The starting design is a 64-residue minibinder with two strands and two helices, set against a bacterial hydroxyacylglutathione hydrolase, or possibly one domain of it. All structures and outcomes here come from computational prediction, and real binding may differ.

Target sequence: MLDTPGHTFCHVCLKLVEQEKAKALFTGDTLFNAGVGNCYRGGDPEILAQTVLEQIYPLENEILLYPGHDYLESNLKFTLSLDPSNQDAIDTLEESARLQKDVEFLTTNLGKEKKINTFLQCDHPSEDLKKNVQKKSDLKLLPNDPKSLFVSLRSLRDHW

Starting design: MRRFRLPASDGTYLELLSDSDDPEEALRKILPQAEARSHRDKEIREIIKLMEEVLESQFHAFRR

The two are predicted to dock like this:
Amino acid sequence: MLDTPGHTFCHVCLKLVEQEKAKALFTGDTLFNAGVGNCYRGGDPEILAQTVLEQIYPLENEILLYPGHDYLESNLKFTLSLDPSNQDAIDTLEESARLQKDVEFLTTNLGKEKKINTFLQCDHPSEDLKKNVQKKSDLKLLPNDPKSLFVSLRSLRDHW
Amino acid sequence: MRRFRLPASDGTYLELLSDSDDPEEALRKILPQAEARSHRDKEIREIIKLMEEVLESQFHAFRR
């Protein structure tokens, strides 16, 4: 189904809170394992960045993530294309290879996602990530603010 | 984005972050995605029951 022309894609996240502690986050098409949603169907990358970086990233590391779709393997390969020495991403890709496809899903928490998901590393990017984003985006100077880096990553993923 | 807090039970609540002004619509969008992942995950099944309880208790099955 197409969105109406000119409208932003509707994003929905649901957080379960038990006794003032966030336990689980259902992220729909906003955040995936090792990745984020695309803006192909009328979304706005700057609004996506704002949602993820301001509303999701600050949440508790223990919160379990339940995305709307499973793109873990593909997204980890994207992480490794920019941050090839990321041991957490390497280990997670190996773990995902042992899962029965479309039957078993790797459940992560936000803390693990911050180690394997480049879109959640924009506040403290590795040197490799910075160099490769700058190189692949053909930028003379990499922006140092997290939202600009996020948008650059979204663009790289779109053309990956 | 709009933020809605939907109480469940005993200090438990659901917090929705949604572009929609309608929290029932937002919850009904999330529910099928949770169901798709629930086959081998008892914890998700329990959370689905909480979502269904909120829908019944705070939003009638019949919509206006």
């Amino acid at each position: 189904m197409l969105d109406t022309p000119g409208h932003t894609f509707c994003h929905v996240c649901l957080k379960l809170v038990e006794q003032e502690k966030a336990k689980a986050l259902f992220t729909g098409d906003t955040l995936f394992n090792a990745g984020v949603g695309n803006c192909y169907r009328g979304g706005d990358p700057e609004i996506l960045a704002q949602t993820v970086l301001e509303q999701i990233y600050p949440l508790e590391n223990e919160i379990l993530l339940y995305p709307g779709h499973d793109y873990l393997e593909s997204n980890l390969k994207f992480t490794l294309s920019l941050d090839p020495s990321n041991q957490d991403a390497i280990d997670t890709l190996e773990e995902s290879a042992r899962l029965q496809k479309d039957v078993e899903f790797l459940t992560t928490n936000l803390g693990k996602e911050k180690k394997i998901n480049t879109f959640l590393q924009c506040d403290h990017p590795s040197e490799d990530l910075k160099k490769n984003v700058q190189k692949k985006s053909d930028l003379k100077l990499l922006p140092n603010d997290p939202k600009s880096l996020f948008v650059s990553l979204r663009s790289l993923r779109d053309h990956w | 984005m709009r933020r809605f807090r939907l109480p469940a039970s005993d200090g438990t609540y659901l917090e929705l972050l949604s572009d929609s002004d309608d929290p029932e619509e937002a919850l009904r969008k999330i529910l099928p995605q949770a169901e798709a992942r629930s086959h081998r995950d008892k914890e998700i099944r329990e959370i689905i029951k909480l979502m269904e309880e909120v829908l019944e208790s705070q939003f009638h099955a019949f919509r206006r």

The binder's second strand pairs with a target strand through backbone hydrogen bonds to Cys13, Lys15 and Val17. Its helices cover the target's hydrophobic Val12, Leu14, Leu16 and Phe26 and reach toward Tyr66 and Phe105. Mutations are all in the binder. Each variant is compared with the reference, the best design so far, and is carried forward only if it improves on it.

## Position 17

When leucine 17 to glutamine is introduced, predicted binding is essentially unchanged. The backbone hydrogen bond to target Cys13 survives, while side-chain contact with target Gln55 disappears, suggesting that this contact contributes little.

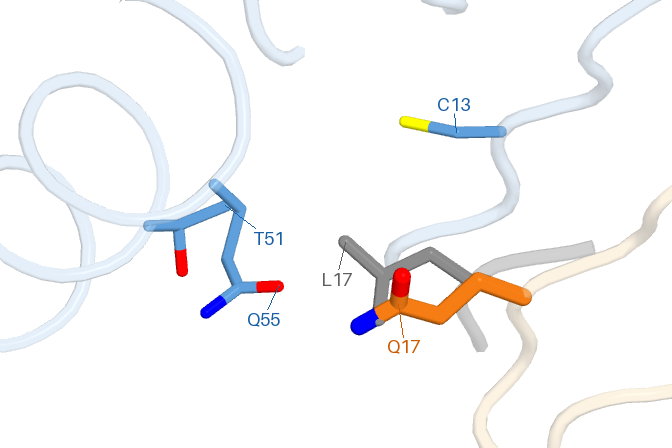
Leucine 17 to glutamine near target Cys13, Thr51 and Gln55, with the old side chain gray, the new one orange and target residues blue. Here and below, any dashes link polar atoms that lie close in one sampled model; some don't hold up in repeat predictions, and the text doesn't count them.

## Position 51

Methionine 51 to phenylalanine is expected to come out level with the reference. This second-helix residue keeps its contact with target Phe26 and now also reaches target Leu14, without evident benefit.

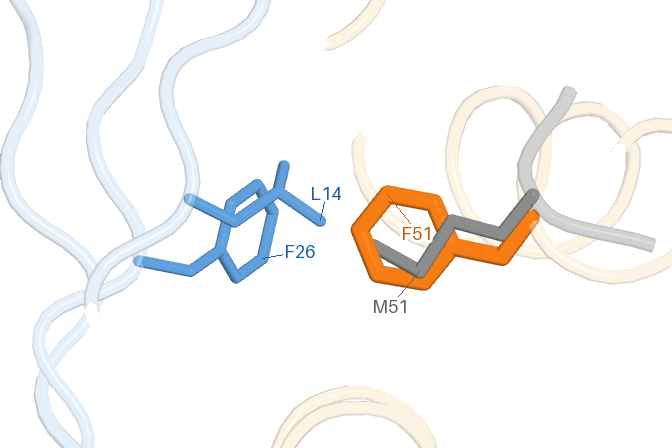
Methionine 51 to phenylalanine, with target Leu14 and Phe26.

## Position 16

Changing leucine 16 to phenylalanine leaves the modelled complex about as stable as before. Either strand residue rests on target Leu14. The backbone hydrogen bond between binder Gly11 and target Gln19 is lost, apparently at little cost.

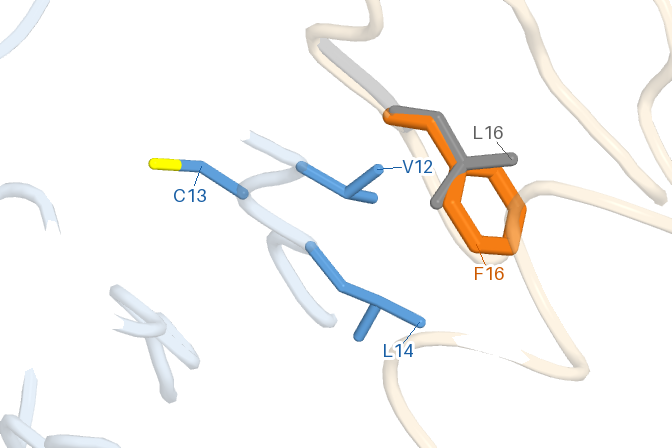
Leucine 16 to phenylalanine, with target Val12, Cys13 and Leu14.

## Position 26

With alanine 26 changed to leucine, predicted binding stays about the same. The larger side chain fits on the first helix but, like alanine, contacts only target Val12.

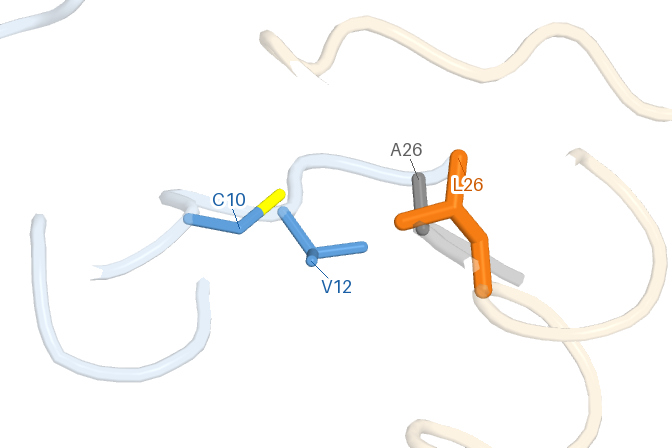
Alanine 26 to leucine, with target Cys10 and Val12.

## Position 27

Leucine 27 to phenylalanine is expected to finish ahead of the reference, and is carried forward. Leucine only grazes target Leu14, whereas the ring lies against it, plausibly filling spare room beneath the first helix. Binder Met1 and Gln33 also gain contacts with target Thr51 and Gly28, respectively.

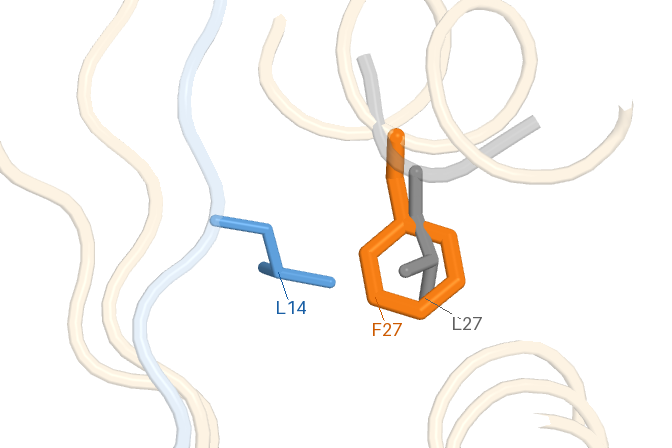
Leucine 27 to phenylalanine, with target Leu14.

## Positions 15 and 30

Combining glutamate 15 to arginine with isoleucine 30 to leucine strongly destabilizes the predicted complex. On the strand, a salt bridge to target Lys15 gives way to neighboring positive charges. On the first helix, Leu30 still meets target Val12 and Leu14 but loses target Phe26, as does binder Met51. Either mutation could account for the decline.

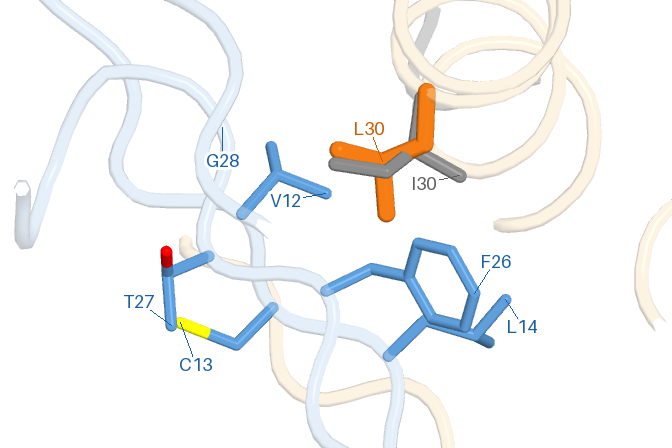
Isoleucine 30 to leucine, with target Val12, Leu14 and Phe26.

## Position 40

When arginine 40 to isoleucine is introduced, predicted binding weakens. Arginine, on the first helix, lies against target Val103 and hydrogen bonds to its backbone. Isoleucine contacts target Phe105 instead and cannot supply that bond, which may explain the loss.

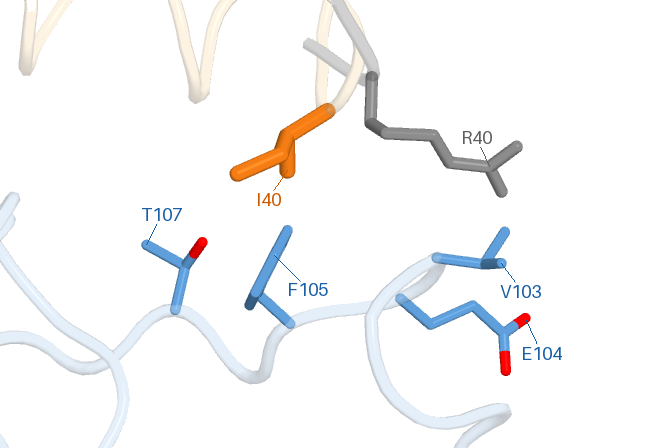
Arginine 40 to isoleucine, with target Val103 and Phe105.

## Positions 13 and 14

Tyrosine 13 to phenylalanine together with leucine 14 to isoleucine is expected to fall behind the reference. Both strand residues keep their partners: target Val17 for position 13, and target Leu14 and Leu16 for position 14. Binder Gly11 and Gln33 lose contacts with target Gln19 and Gly28, but the cause remains unclear.

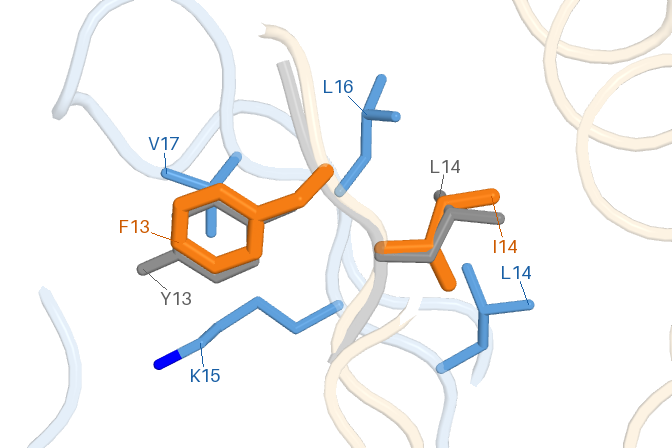
Tyrosine 13 to phenylalanine and leucine 14 to isoleucine, with target Leu14, Leu16 and Val17.

## Position 30

Changing isoleucine 30 to valine destabilizes the modelled complex. Valine, one carbon smaller, retains target Val12 and Phe26 but no longer reaches target Leu14, which binder Met51 also loses. Isoleucine's ability to span this hydrophobic patch appears to matter.

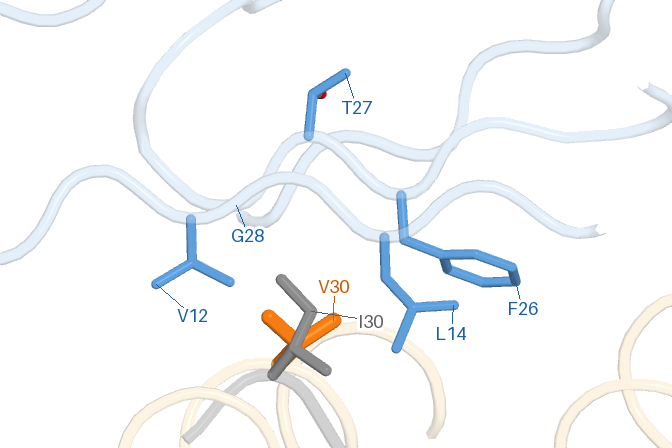
Isoleucine 30 to valine, with target Val12, Leu14 and Phe26.

## Position 26 again

With alanine 26 changed to tyrosine, predicted binding is much weaker. No reliable bound arrangement emerges, so the new contacts are unknown. The space beside target Val12 accepted leucine earlier but may be too tight for a rigid ring with a polar tip.

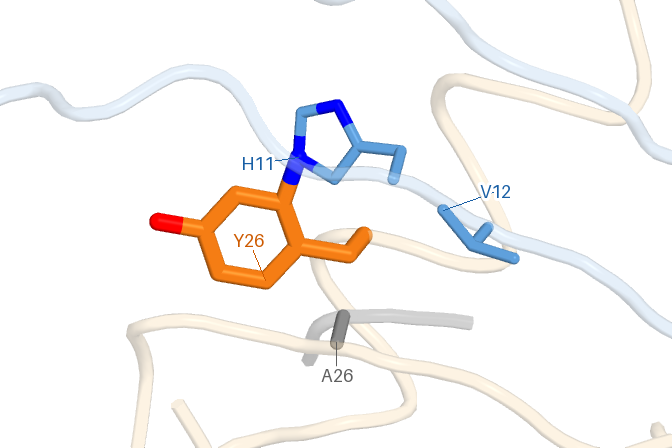
Alanine 26 to tyrosine, with target His11 and Val12.

## Position 17 again

Leucine 17 to threonine is expected to come out far behind the reference. Leucine both touches target Cys13 and pairs with its backbone, whereas the variant cannot be placed with confidence. Since glutamine was tolerated, threonine's short, branched shape is a likelier cause than polarity alone.

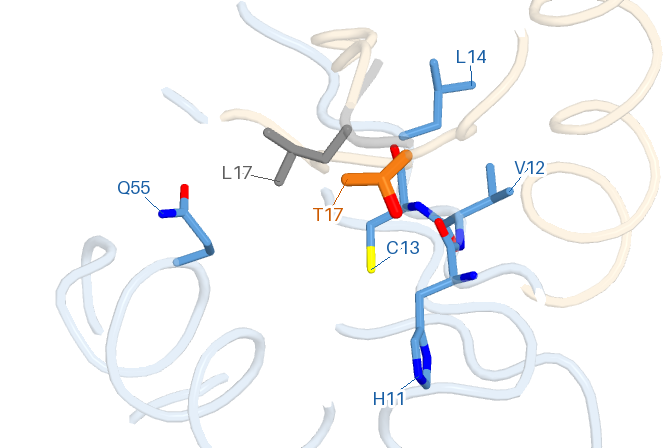
Leucine 17 to threonine, overlaid on the reference's pose, with target Cys13 and Gln55.

## Position 37

Changing arginine 37 to methionine stabilizes the predicted complex, and this variant becomes the reference. The first-helix arginine hydrogen bonds to the backbone of target Pro67 and touches target Phe105. Methionine trades these for target Phe26 and Tyr66, whose rings probably suit a flexible, uncharged side chain.

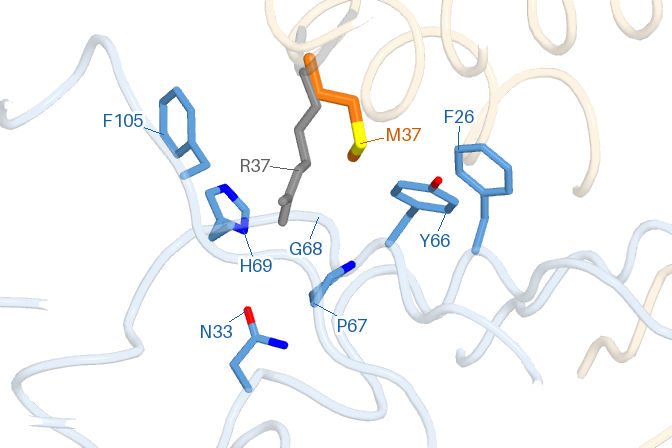
Arginine 37 to methionine, with target Phe26, Tyr66, Pro67 and Phe105.

## Position 14

When leucine 14 to isoleucine is introduced alone, predicted binding is greatly weakened. The side chain keeps target Leu14 but loses target Leu16, and binder Gly11 loses its bond to target Gln19. Branching next to the backbone may fit poorly here. This could also underlie the earlier paired result, although the target Leu16 contact survived there.

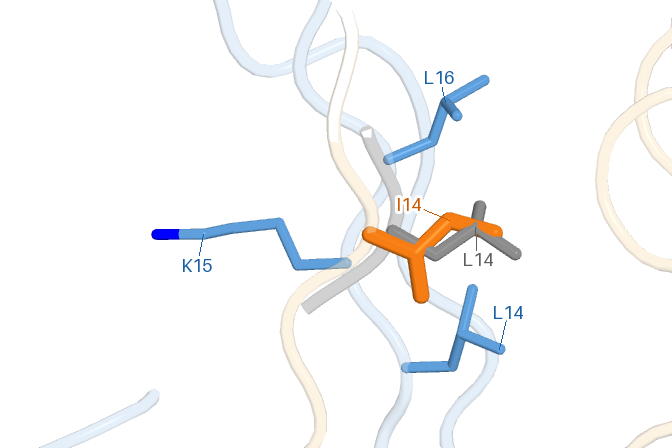
Leucine 14 to isoleucine, with target Leu14 and Leu16.

## Position 15

Glutamate 15 to aspartate is expected to finish far behind the reference. The salt bridge and backbone pairing with target Lys15 both persist, so local contacts do not explain the drop. Binder Arg3 and Leu17 lose target Gln55, and the latter shifts to target Cys13, hinting that the shorter acid alters how the strands sit.

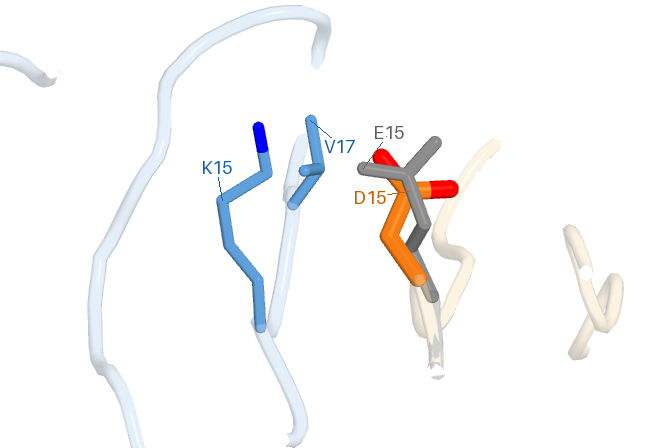
Glutamate 15 to aspartate, with target Lys15 and Val17.

## Position 12

Changing threonine 12 to valine stabilizes the modelled complex, and the mutation is kept. Threonine only brushes target Leu16, Val17 and Glu18, while valine settles against that glutamate. Replacing the hydroxyl with a methyl preserves a strand-friendly shape and probably suits the nonpolar stem of the glutamate side chain.

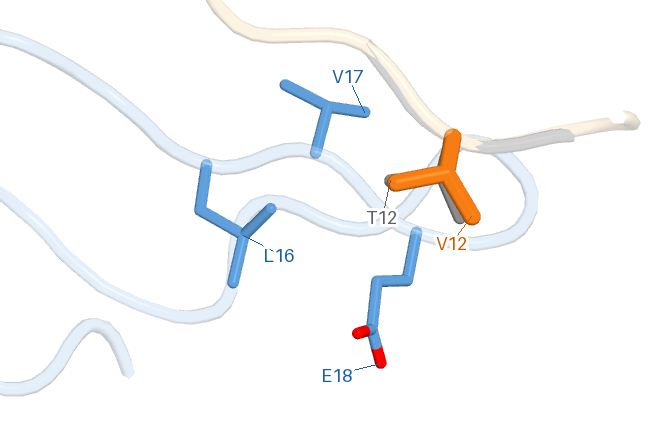
Threonine 12 to valine, with target Leu16, Val17 and Glu18.

## Position 18

With serine 18 changed to threonine, predicted binding improves, giving a new reference. Serine makes only glancing contact at this end of the strand. Threonine hydrogen bonds to the backbone of target His11 and rests on target Val12, while binder Asp19 gains contact with target Cys10. The added methyl may both supply packing and orient the hydroxyl.

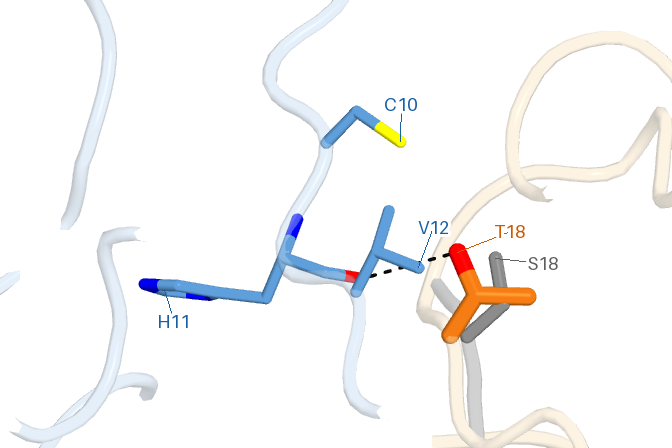
Serine 18 to threonine, with target Cys10, His11 and Val12.

## Positions 32 and 46

Proline 32 to aspartate together with glutamate 46 to arginine is expected to come out ahead, and both are retained. Neither original residue contacts the target consistently. Arg46, on the second helix, forms a salt bridge with target Glu18, while Asp32 remains without a partner, though removing proline may steady the first helix. Binder Ser20 and Leu50 gain contacts with target Cys10 and Leu16, and binder Met37 loses target Phe26. The benefit cannot be assigned to either mutation alone.

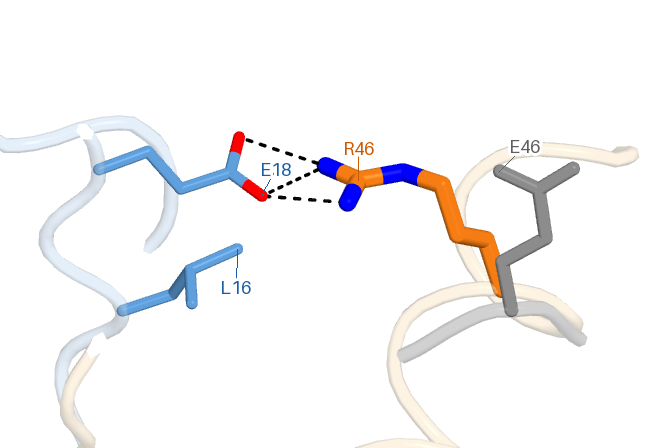
Glutamate 46 to arginine, with target Leu16 and Glu18.

## Position 43

Changing glutamate 43 to glutamine leaves the predicted stability of the complex about the same. It removes a negative second-helix charge near target Glu18, but glutamine only skims target Leu64 and Tyr66, and binder Leu50 loses target Leu16. Any repulsion is apparently minor, or its relief is offset.

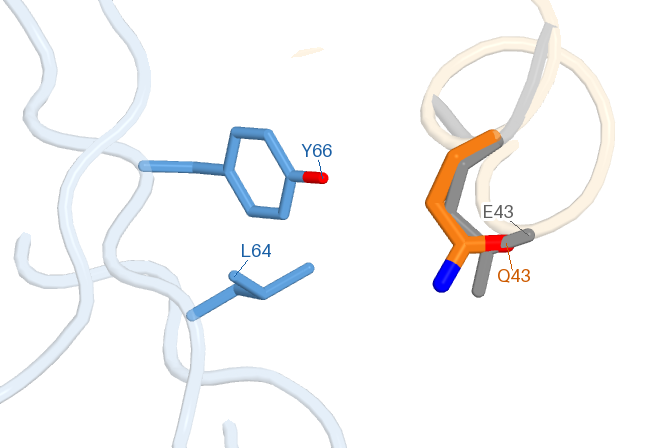
Glutamate 43 to glutamine, with target Leu64 and Tyr66.

## Positions 14 and 30

When leucine 14 to tyrosine and isoleucine 30 to serine are introduced together, predicted binding is greatly weakened. Tyr14 still contacts target Leu14 and Leu16, but the small, polar Ser30 gives up target Val12 and Phe26. Binder Gln33 also loses target Gly28 and Asp29. Poorer coverage of the hydrophobic patch would fit the valine result, though tyrosine may contribute.

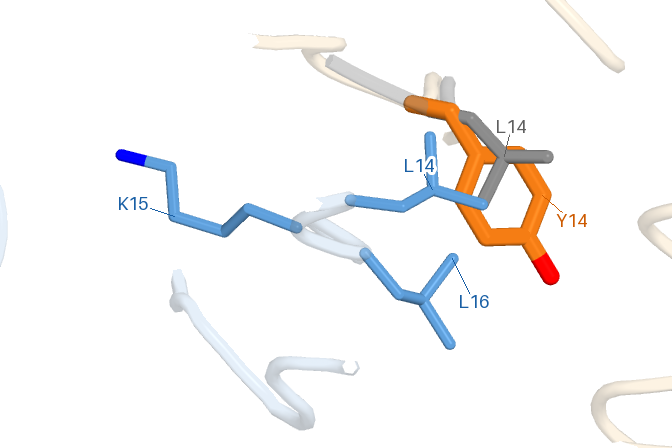
Leucine 14 to tyrosine, with target Leu14, Lys15 and Leu16.

## What the target favors

The best design carries Val12, Thr18, Phe27, Asp32, Met37 and Arg46. Its interface is modelled with confidence, and it is predicted to bind far better than the starting design.

Final design: MRRFRLPASDGVYLELLTDSDDPEEAFRKILDQAEAMSHRDKEIRRIIKLMEEVLESQFHAFRR

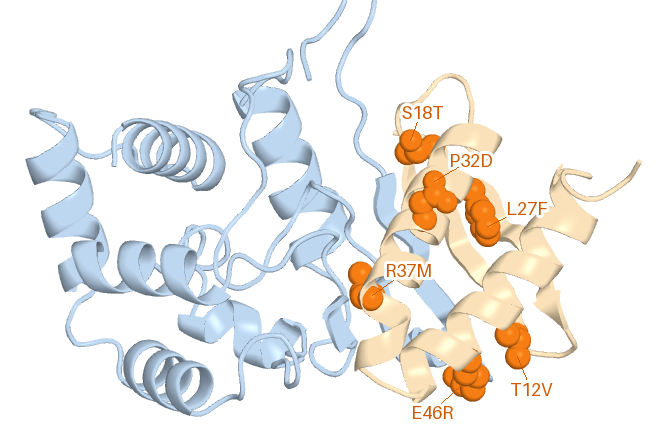
The final complex, with the target pale blue, the binder pale orange and side chains that differ from the start as orange spheres.

The predictions favor a binder strand that pairs with the target's backbone, with leucine at binder position 14 against target Leu14 and Leu16, and glutamate at 15 facing target Lys15. Branched residues suit the strand's ends: valine at 12 beside target Glu18, and threonine at 18 by target His11 and Val12.

On the binder's helices, they favor isoleucine at 30 across target Val12, Leu14 and Phe26, phenylalanine at 27 on target Leu14, and methionine at 37 against target Tyr66. Arginine is preferred to isoleucine at 40, and arginine at 46 complements target Glu18, although it was tested only alongside Asp32.

The binder substitutions to avoid are isoleucine at 14, aspartate at 15, threonine at 17, tyrosine at 26 and a smaller side chain at 30, and probably also a positive charge facing target Lys15. Extra bulk at 16 or 51 brings no predicted gain. Shape appears to matter as much as chemical class, since even conservative changes at positions 14, 15 and 30 weaken predicted binding.